Nanobody substitutions against an FMN reductase-like protein

An aspartate one residue short of the C terminus marks one edge of this site on an NADPH-dependent FMN reductase-like domain-containing protein from Hoyosellaceae. The site also spans a neighboring helix, strand residues and a loop near the N terminus. The structures were computed, not measured, so every effect on binding is a prediction.

Target: MTDSLTVTRVGGMTGEILFIIGSTRPVRVGDQLADEIIRLVEGEGGPGIVVADLKEINLPLLDEPKMPALGQYTHDHTIKWSEMVVGASAVVVLTPEYNWGYPASVKNAIDYLYKEWADKPCLVISYGGGGGKHSYDQLRHVLGRVKTRLVDAPVNLVLKGEYGDDDRLRDPASVIAAHKADIVTAWEQLRSLIDAADD

Starting nanobody: EVQLVESGGGLVQPGGSLRLSCVGSGRNFNTYLVGWYRQAPGQEPEFLARISGLGETEYADSVKGRFTISRDLAKSTVYLQMDYLKPEDTAVYYCNALRRWKNTEAWGQGTQVTVSS

Here is the predicted structure of the unmutated complex.
């Protein structure tokens, strides 16, 4: 992946929001959840959404020789990742909970950059058997420390009992519907943060 | 506030090429949708092309294949490469920065393109 990162436009609109799928396991549910979340929010007449699937982007473990705060990036994958974050009006991070925290893939993507996060409107959406609340809390702490402007309304998607025999969600649409009020509230706060960033 | 400055216009012969530049200012310019429009005397403005901060593009059918929009985030600049120019491309060309949710819109002052023998 030397010339560009793999991303997917959704809905045919020119995209402004970067929606990060944090899970990278071969069998996962983050893609199912992202599809349904995007379908829910897409009809609101807002900015378009570009999906950044960390499984497909496949960033190596941080390989920049200088610390990110210096902005002296050398690798094409770092430069392209930086450009994606710089160009996004907001970032959404959809994260599972692995071993009581968020995945290494998500930390790695954050760690590649520094200045790009400052003042960036950001929404964390967690999921897991009990909603992924530990992953949610820890990731918000990290993103707060790099000065993102975080949506405070929680979205913690409860997946207990929702898996089928193939370890995929049986009905991801029903999961999202059960959390519709929380998602819509958080989405409206994200909109407000984007509006405030222009002031 | 976002401010835009166009450059690169001028006189060119039919079949020639020009590259227009739109340099933006403001903290969040790189996250705005940036588009090119043109207006000939006595005509309504015409949308030509748009690019997002994430690099996604949109083109009007009238210029698809001849015009290419691109963006350099490091230079806060959006370009319109215009190839195979025709006399009917003669117009004032404007760049525009748009944020759909906020309905915020900024326009440049325009740059004249004249395609003539």
């Amino acid at each position: 992946m030397t010339d560009s990162l793999t991303v997917t436009r959704v809905g045919g609109m020119t995209g402004e929001i970067l929606f990060i799928i944090g899970s990278t396991r071969p069998v996962r549910v983050g893609d199912q959840l992202a599809d349904e979340i995007i379908r829910l929010v897409e009809g609101e007449g807002g900015p378009g959404i570009v999906v950044a699937d960390l499984k497909e982007i496949n960033l190596p473990l941080l390989d920049e020789p200088k610390m990110p705060a210096l902005g002296q990036y050398t690798h094409d994958h770092t430069i392209k990742w930086s450009e994606m974050v710089v160009g996004a009006s907001a970032v959404v991070v959809l994260t599972p909970e692995y071993n009581w925290g968020y995945p290494a893939s998500v930390k790695n993507a954050i760690d590649y950059l520094y200045k790009e996060w400052a003042d960036k409107p950001c929404l964390v959406i967690s999921y897991g058997g009990g909603g992924g609340k530990h992953s949610y809390d820890q990731l918000r702490h990290v993103l707060g420390r790099v000065k993102t402007r975080l949506v405070d309304a929680p979205v913690n998607l409860v997946l207990k009992g929702e898996y089928g025999d193939d370890d995929r969600l049986r009905d991801p649409a029903s999961v999202i519907a059960a959390h519709k009020a929380d998602i819509v509230t958080a989405w409206e706060q994200l909109r407000s943060l984007i509006d405030a960033a222009d002031d | 506030e976002v401010q835009l400055v166009e450059s690169g216009g001028g006189l060119v012969q039919p079949g020639g090429s020009l590259r227009l530049s739109c340099v933006g200012s403001g903290r969040n310019f790189n996250t705005y949708l940036v588009g090119w429009y043109r207006q000939a005397p006595g005509q309504e403005p015409e949308f030509l092309a748009r690019i997002s901060g994430l690099g996604e593009t949109e083109y009007a059918d009238s210029v698809k294949g001849r015009f290419t929009i691109s963006r350099d985030l490091a230079k806060s600049t959006v370009y319109l490469q215009m190839d195979y120019l025709k006399p009917e491309d003669t117009a004032v060309y404007y760049c525009n920065a748009l944020r759909r949710w906020k309905n915020t819109e900024a326009w440049g002052q325009g740059t004249q393109v004249t395609v003539s023998s």

Residues are numbered sequentially along each chain, not by an antibody scheme. All substitutions are in the binder, and each variant was built on and compared with the running best.

1. R99H changed binder Arg99 in CDR3, which lay against target Ile194 and formed a salt bridge with Asp198. Given R99H, the model expected greatly diminished binding. Histidine hydrogen-bonded to target Ser89 instead. Shorter and mostly uncharged, it probably could not replace the ion pair.

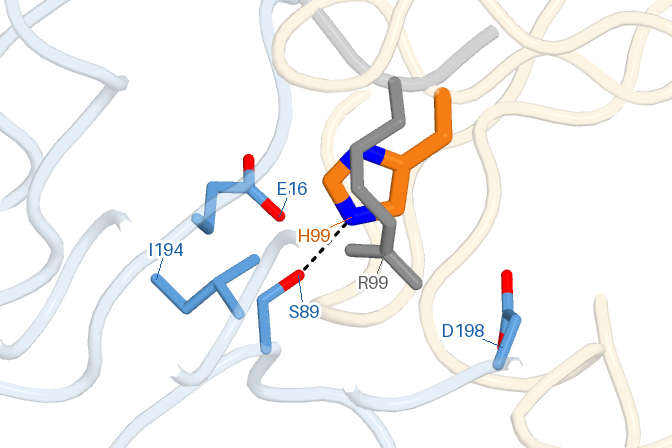
R99H near target Glu16, Ser89, Ile194 and Asp198, with the old side chain gray, the new one orange and target residues blue. These views use one predicted model apiece and draw its polar contacts as dashes; the discussion ignores those that don't recur across predictions.

2. L54F enlarged binder Leu54 in CDR2, which rested on target Glu16, Val50, Met84, Gly87 and Ala88. With L54F, the modelled association seemed to improve, and this variant became the running best. Phenylalanine kept those neighbors and also reached Gly15, Ile17 and Leu18, apparently filling a largely hydrophobic hollow between strands and helix.

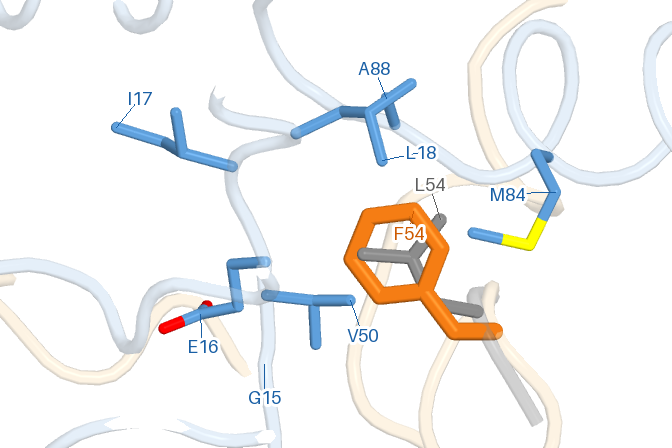
L54F among target Gly15, Glu16, Ile17, Leu18, Val50, Met84 and Ala88.

3. Y32F removed the hydroxyl from binder Tyr32 in CDR1, which leaned on target Asp198 and hydrogen-bonded to it. The substitution made predicted binding about the same, and tyrosine stayed. The ring held its contact, suggesting that the lost hydrogen bond contributed little.

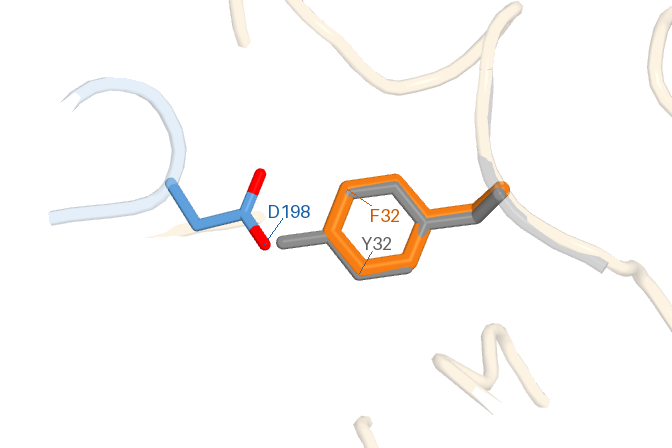
Y32F beside target Asp198.

4. L33Y replaced binder Leu33 in CDR1, which touched target Thr14 and Glu16. With L33Y, the binder likely ranked below the running best in predicted binding. Tyrosine contacted Met13, Gly15 and Glu16 and hydrogen-bonded to the Gly15 backbone, but binder Glu56 lost its salt bridge to target Arg9. Accommodating the ring may have cost more than the new contacts repaid.

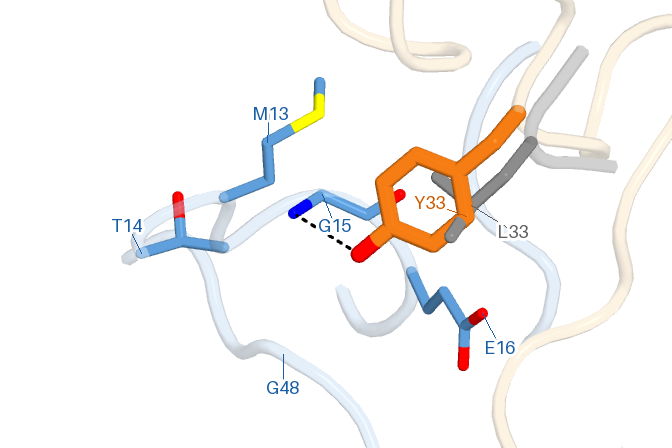
L33Y beside target Met13, Thr14, Gly15 and Glu16.

5. E56S shortened binder Glu56 in CDR2, which lay along target Arg9 and Thr14, paired with the Arg9 charge and hydrogen-bonded to the Gly15 backbone. With this modification, predicted affinity fell sharply. Serine only grazed target Met13 and was presumably too short to reach the former partners.

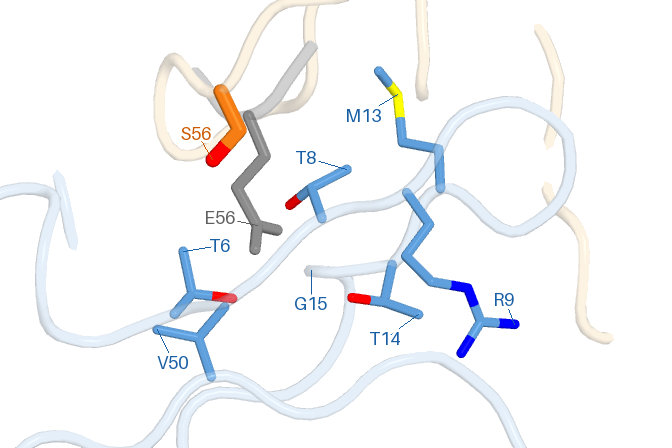
E56S near target Arg9, Met13, Thr14 and Gly15.

6. F54I replaced the binder's ring in the hollow between target Gly15 to Leu18, Val50, Met84, Gly87 and Ala88. Given F54I, the model expected diminished binding. Isoleucine retained only Glu16, Leu18, Val50 and Ala88. Hydrophobicity alone seemed insufficient, since this compact, branched side chain covered less of the hollow.

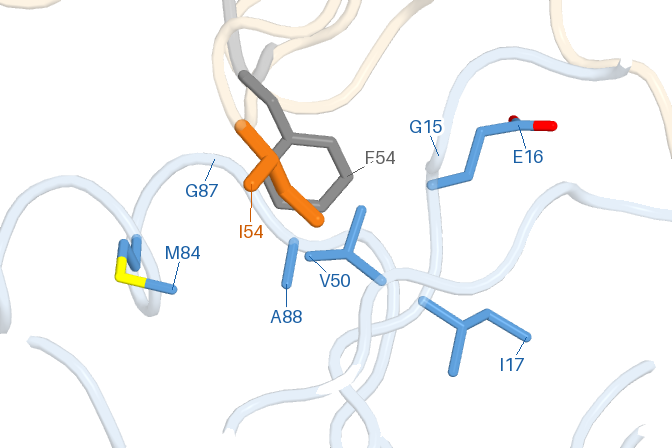
F54I among target Gly15, Glu16, Ile17, Val50, Met84, Gly87 and Ala88.

7. G53L added a side chain to binder Gly53 in CDR2, which brushed target Glu83 and Gly87. With G53L, the modelled association seemed to deteriorate badly. The binder could not be placed reliably, so crowding against the target helix was only a plausible explanation.

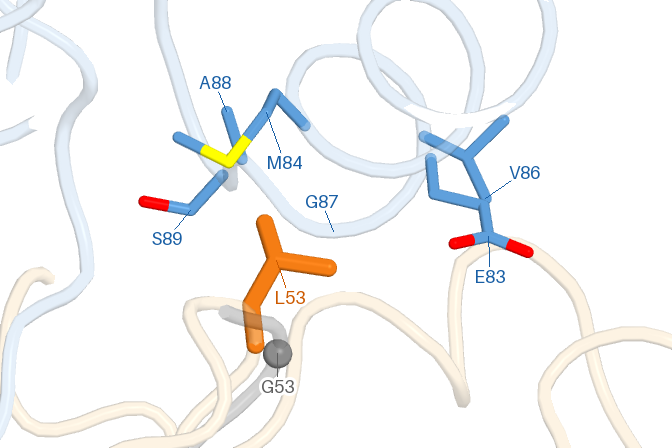
G53L laid onto the earlier design's pose, beside target Glu83, Met84, Val86, Gly87 and Ala88.

8. E56N put a short amide in place of binder Glu56, the partner of target Arg9, Thr14 and the Gly15 backbone. It made predicted binding weaker. Asparagine merely skimmed Met13, Thr14 and Val50. Like serine, it lacked both glutamate's length and its charge, and either could have mattered.

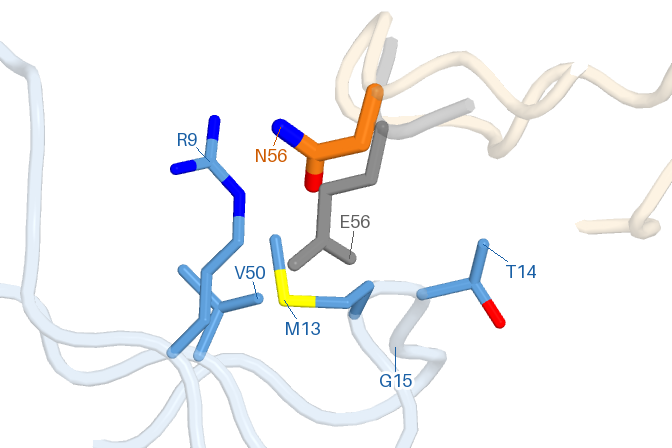
E56N near target Arg9, Met13, Thr14, Gly15 and Val50.

9. R50L replaced binder Arg50 in CDR2, which had only a glancing contact with target Thr14. With R50L, the binder likely ranked above the running best in predicted binding, and it took over that role. Leucine was just as peripheral, and binder Arg99 lost close packing against target Ile194 and Asp198. The contacts did not explain the gain.

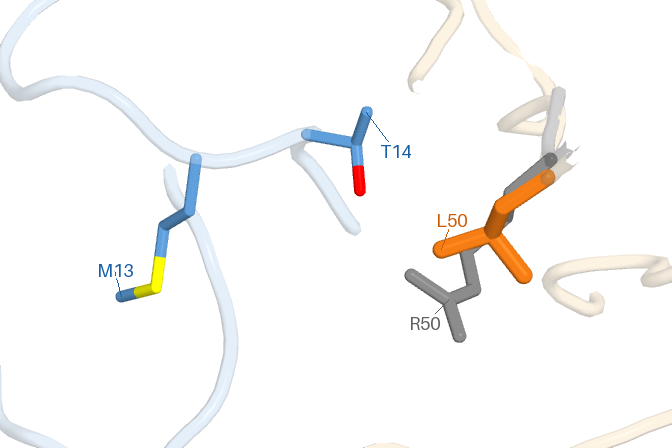
R50L near target Met13 and Thr14.

10. E56Q+L98K+N103G changed one CDR2 and two CDR3 residues. By now binder Glu56 touched target Thr14 and bonded to the Gly15 backbone without the Arg9 salt bridge. Binder Leu98 grazed target Glu16, and binder Asn103 had no persistent partner. Through these substitutions predicted affinity rose, and all three were carried forward. Glutamine kept both of glutamate's contacts, suggesting that reach mattered more than charge. Lys98 remained marginal and Gly103 stayed clear of the target, so no single substitution could be credited.

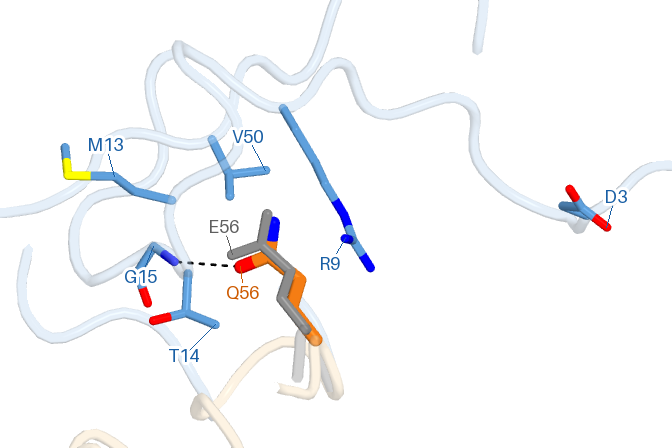
E56Q near target Arg9, Met13, Thr14 and Gly15.

11. G53S put a small polar side chain on binder Gly53, still in light contact with target Glu83 and Gly87. Given G53S, the model expected diminished binding. Serine pressed against Gly87 and hydrogen-bonded to its backbone, but binder Phe54 lost target Ile17. As with leucine, added bulk here may have disturbed the seating of CDR2.

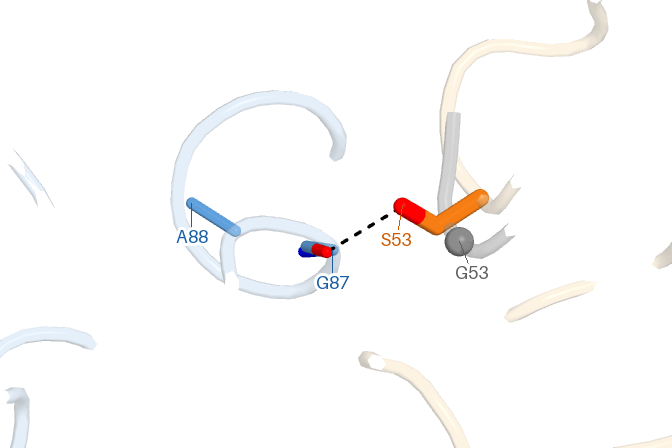
G53S beside target Gly87 and Ala88.

12. R27K exchanged binder Arg27 in CDR1, which formed a salt bridge with target Asp119. With R27K, the modelled association seemed to hold, and arginine was retained. Lysine made the same bridge, so either long, positive side chain apparently served.

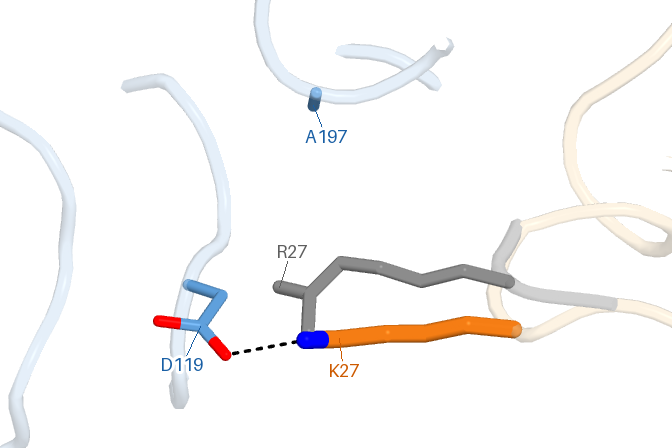
R27K near target Asp119 and Ala197.

13. K98G removed the side chain of binder Lys98, which scarcely met target Glu16. It made no real difference to predicted binding, and lysine stayed. Glycine was equally marginal, while binder Glu58 and Arg99 gained contacts with target Val10 and Ile194, respectively. The lysine's charge therefore seemed dispensable.

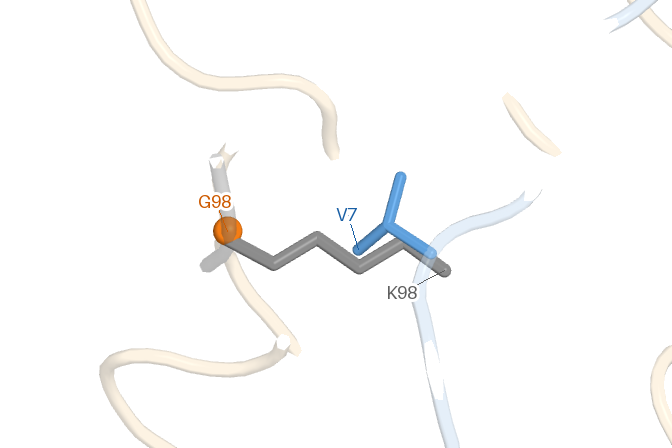
K98G, with target Val7 drawn.

14. F54M put a flexible chain in place of binder Phe54, which spanned target Gly15 to Leu18, Val50, Met84, Gly87 and Ala88. With F54M, the binder likely ranked alongside the running best in predicted binding, and phenylalanine remained. Methionine reached all the same residues, as neither leucine nor isoleucine had. The hollow seemed to reward nonpolar reach more than aromaticity.

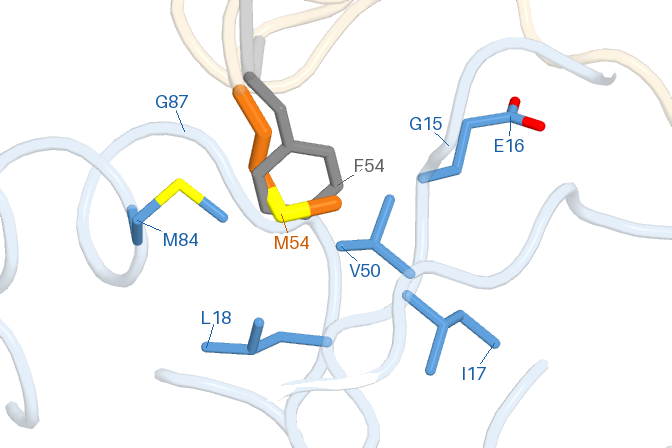
F54M among target Gly15, Glu16, Ile17, Leu18, Val50, Met84 and Gly87.

15. L50G+S52K+F54L altered CDR2, where binder Leu50 brushed target Thr14, Ser52 brushed target Thr14 and Gly15, and Phe54 filled the hollow. With these modifications, predicted affinity fell steeply, and no trustworthy binding arrangement emerged. Leucine at 54 had already fared less well than phenylalanine, and lysine may have crowded the target loop, but their effects could not be separated from that of L50G.

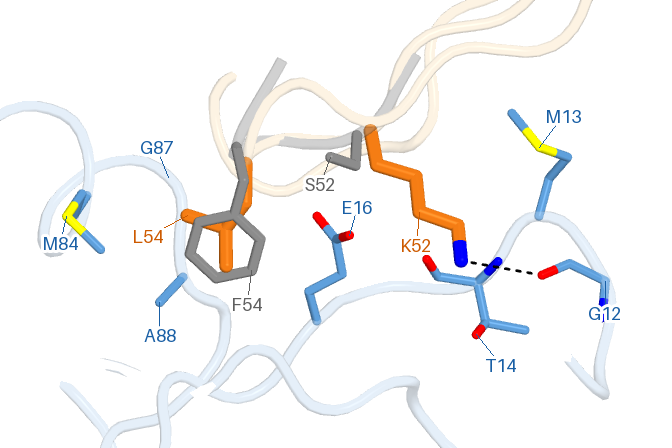
F54L and S52K near target Met13, Thr14, Glu16, Met84, Gly87 and Ala88.

16. R99P replaced binder Arg99, still salt-bridged to target Asp198. Given R99P, the model expected greatly diminished binding, and it could not settle on a placement. Proline, like histidine, probably failed to supply a far-reaching positive charge, and it may also have distorted CDR3.

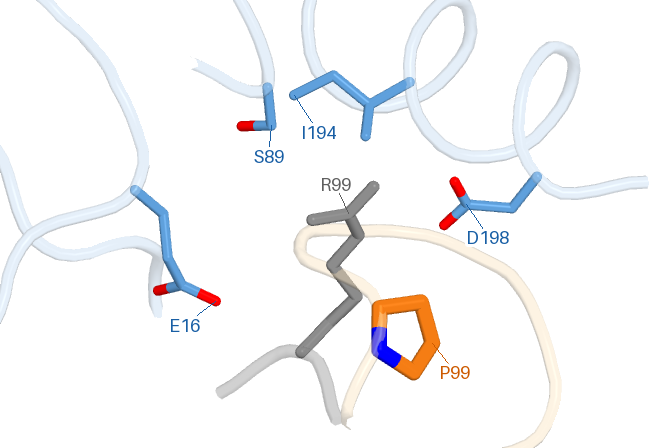
R99P laid onto the earlier design's pose, near target Glu16, Ser89, Ile194 and Asp198.

17. N30G+Y32I+T57P changed binder Asn30, which rested on target Val86, Tyr32, which bonded to target Asp198, and Thr57, which grazed target Thr14. With these substitutions, the modelled association seemed to deteriorate greatly. The binder sat differently, with the Gly30 backbone hydrogen-bonded to target Lys80 and neither Ile32 nor Pro57 in lasting contact. Lost CDR1 packing or a constrained CDR2 backbone could have been responsible.

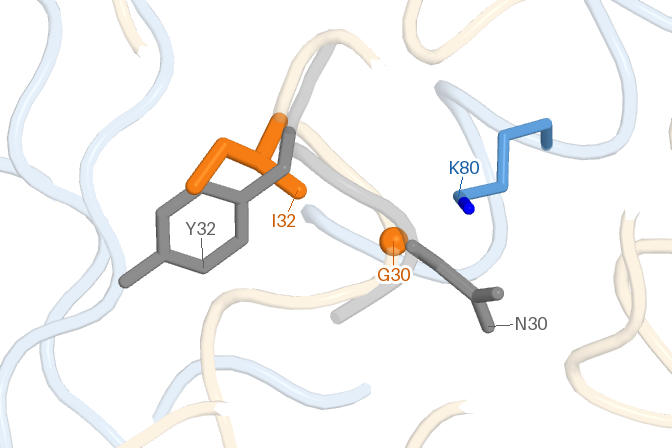
N30G and Y32I near target Lys80, with the old binder laid onto the new pose.

The best design overall was variant 10, carrying R50L+L54F+E56Q+L98K+N103G. Its predicted binding was far better than that of the start, and its interface was modelled with confidence.

Final nanobody: EVQLVESGGGLVQPGGSLRLSCVGSGRNFNTYLVGWYRQAPGQEPEFLALISGFGQTEYADSVKGRFTISRDLAKSTVYLQMDYLKPEDTAVYYCNAKRRWKGTEAWGQGTQVTVSS

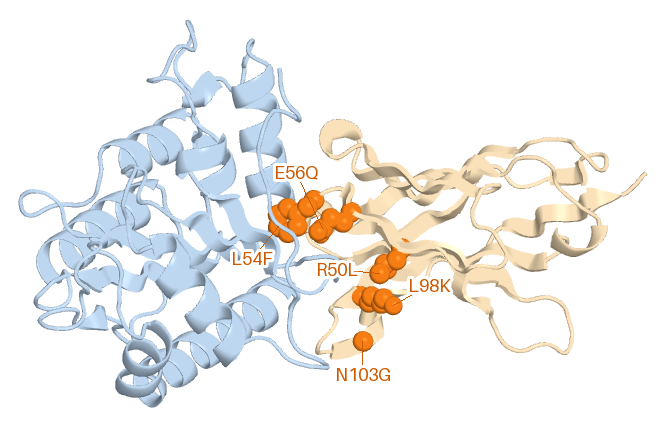
The final complex, with the target pale blue, the binder pale orange and side chains that differ from the start as orange spheres.

The predictions favor a binder with a large, far-reaching nonpolar side chain at 54, phenylalanine or methionine, filling the hollow around target Ile17, Leu18, Val50 and Met84. They favor glycine at 53, and glutamine or glutamate at 56 to reach the target's Gly15 backbone. The target's aspartates call for positive partners: arginine at 99 for Asp198, and arginine or lysine at 27 for Asp119. Either tyrosine or phenylalanine serves at 32, and leucine is preferred to arginine at 50, for unclear reasons. In the final model, binder Arg100 and Lys102 also paired with target Glu16 and the Asp195/Asp198 patch, respectively, and binder Trp101 lay on target Pro47, Arg191 and Ile194, though none of the three was varied.

The predictions disfavor added bulk at 53, tyrosine at 33, short side chains at 54 or 56, and histidine or proline at 99. An extra hydrogen bond is no reason by itself to keep a substitution, since those at 33 and 53 came with weaker predicted binding.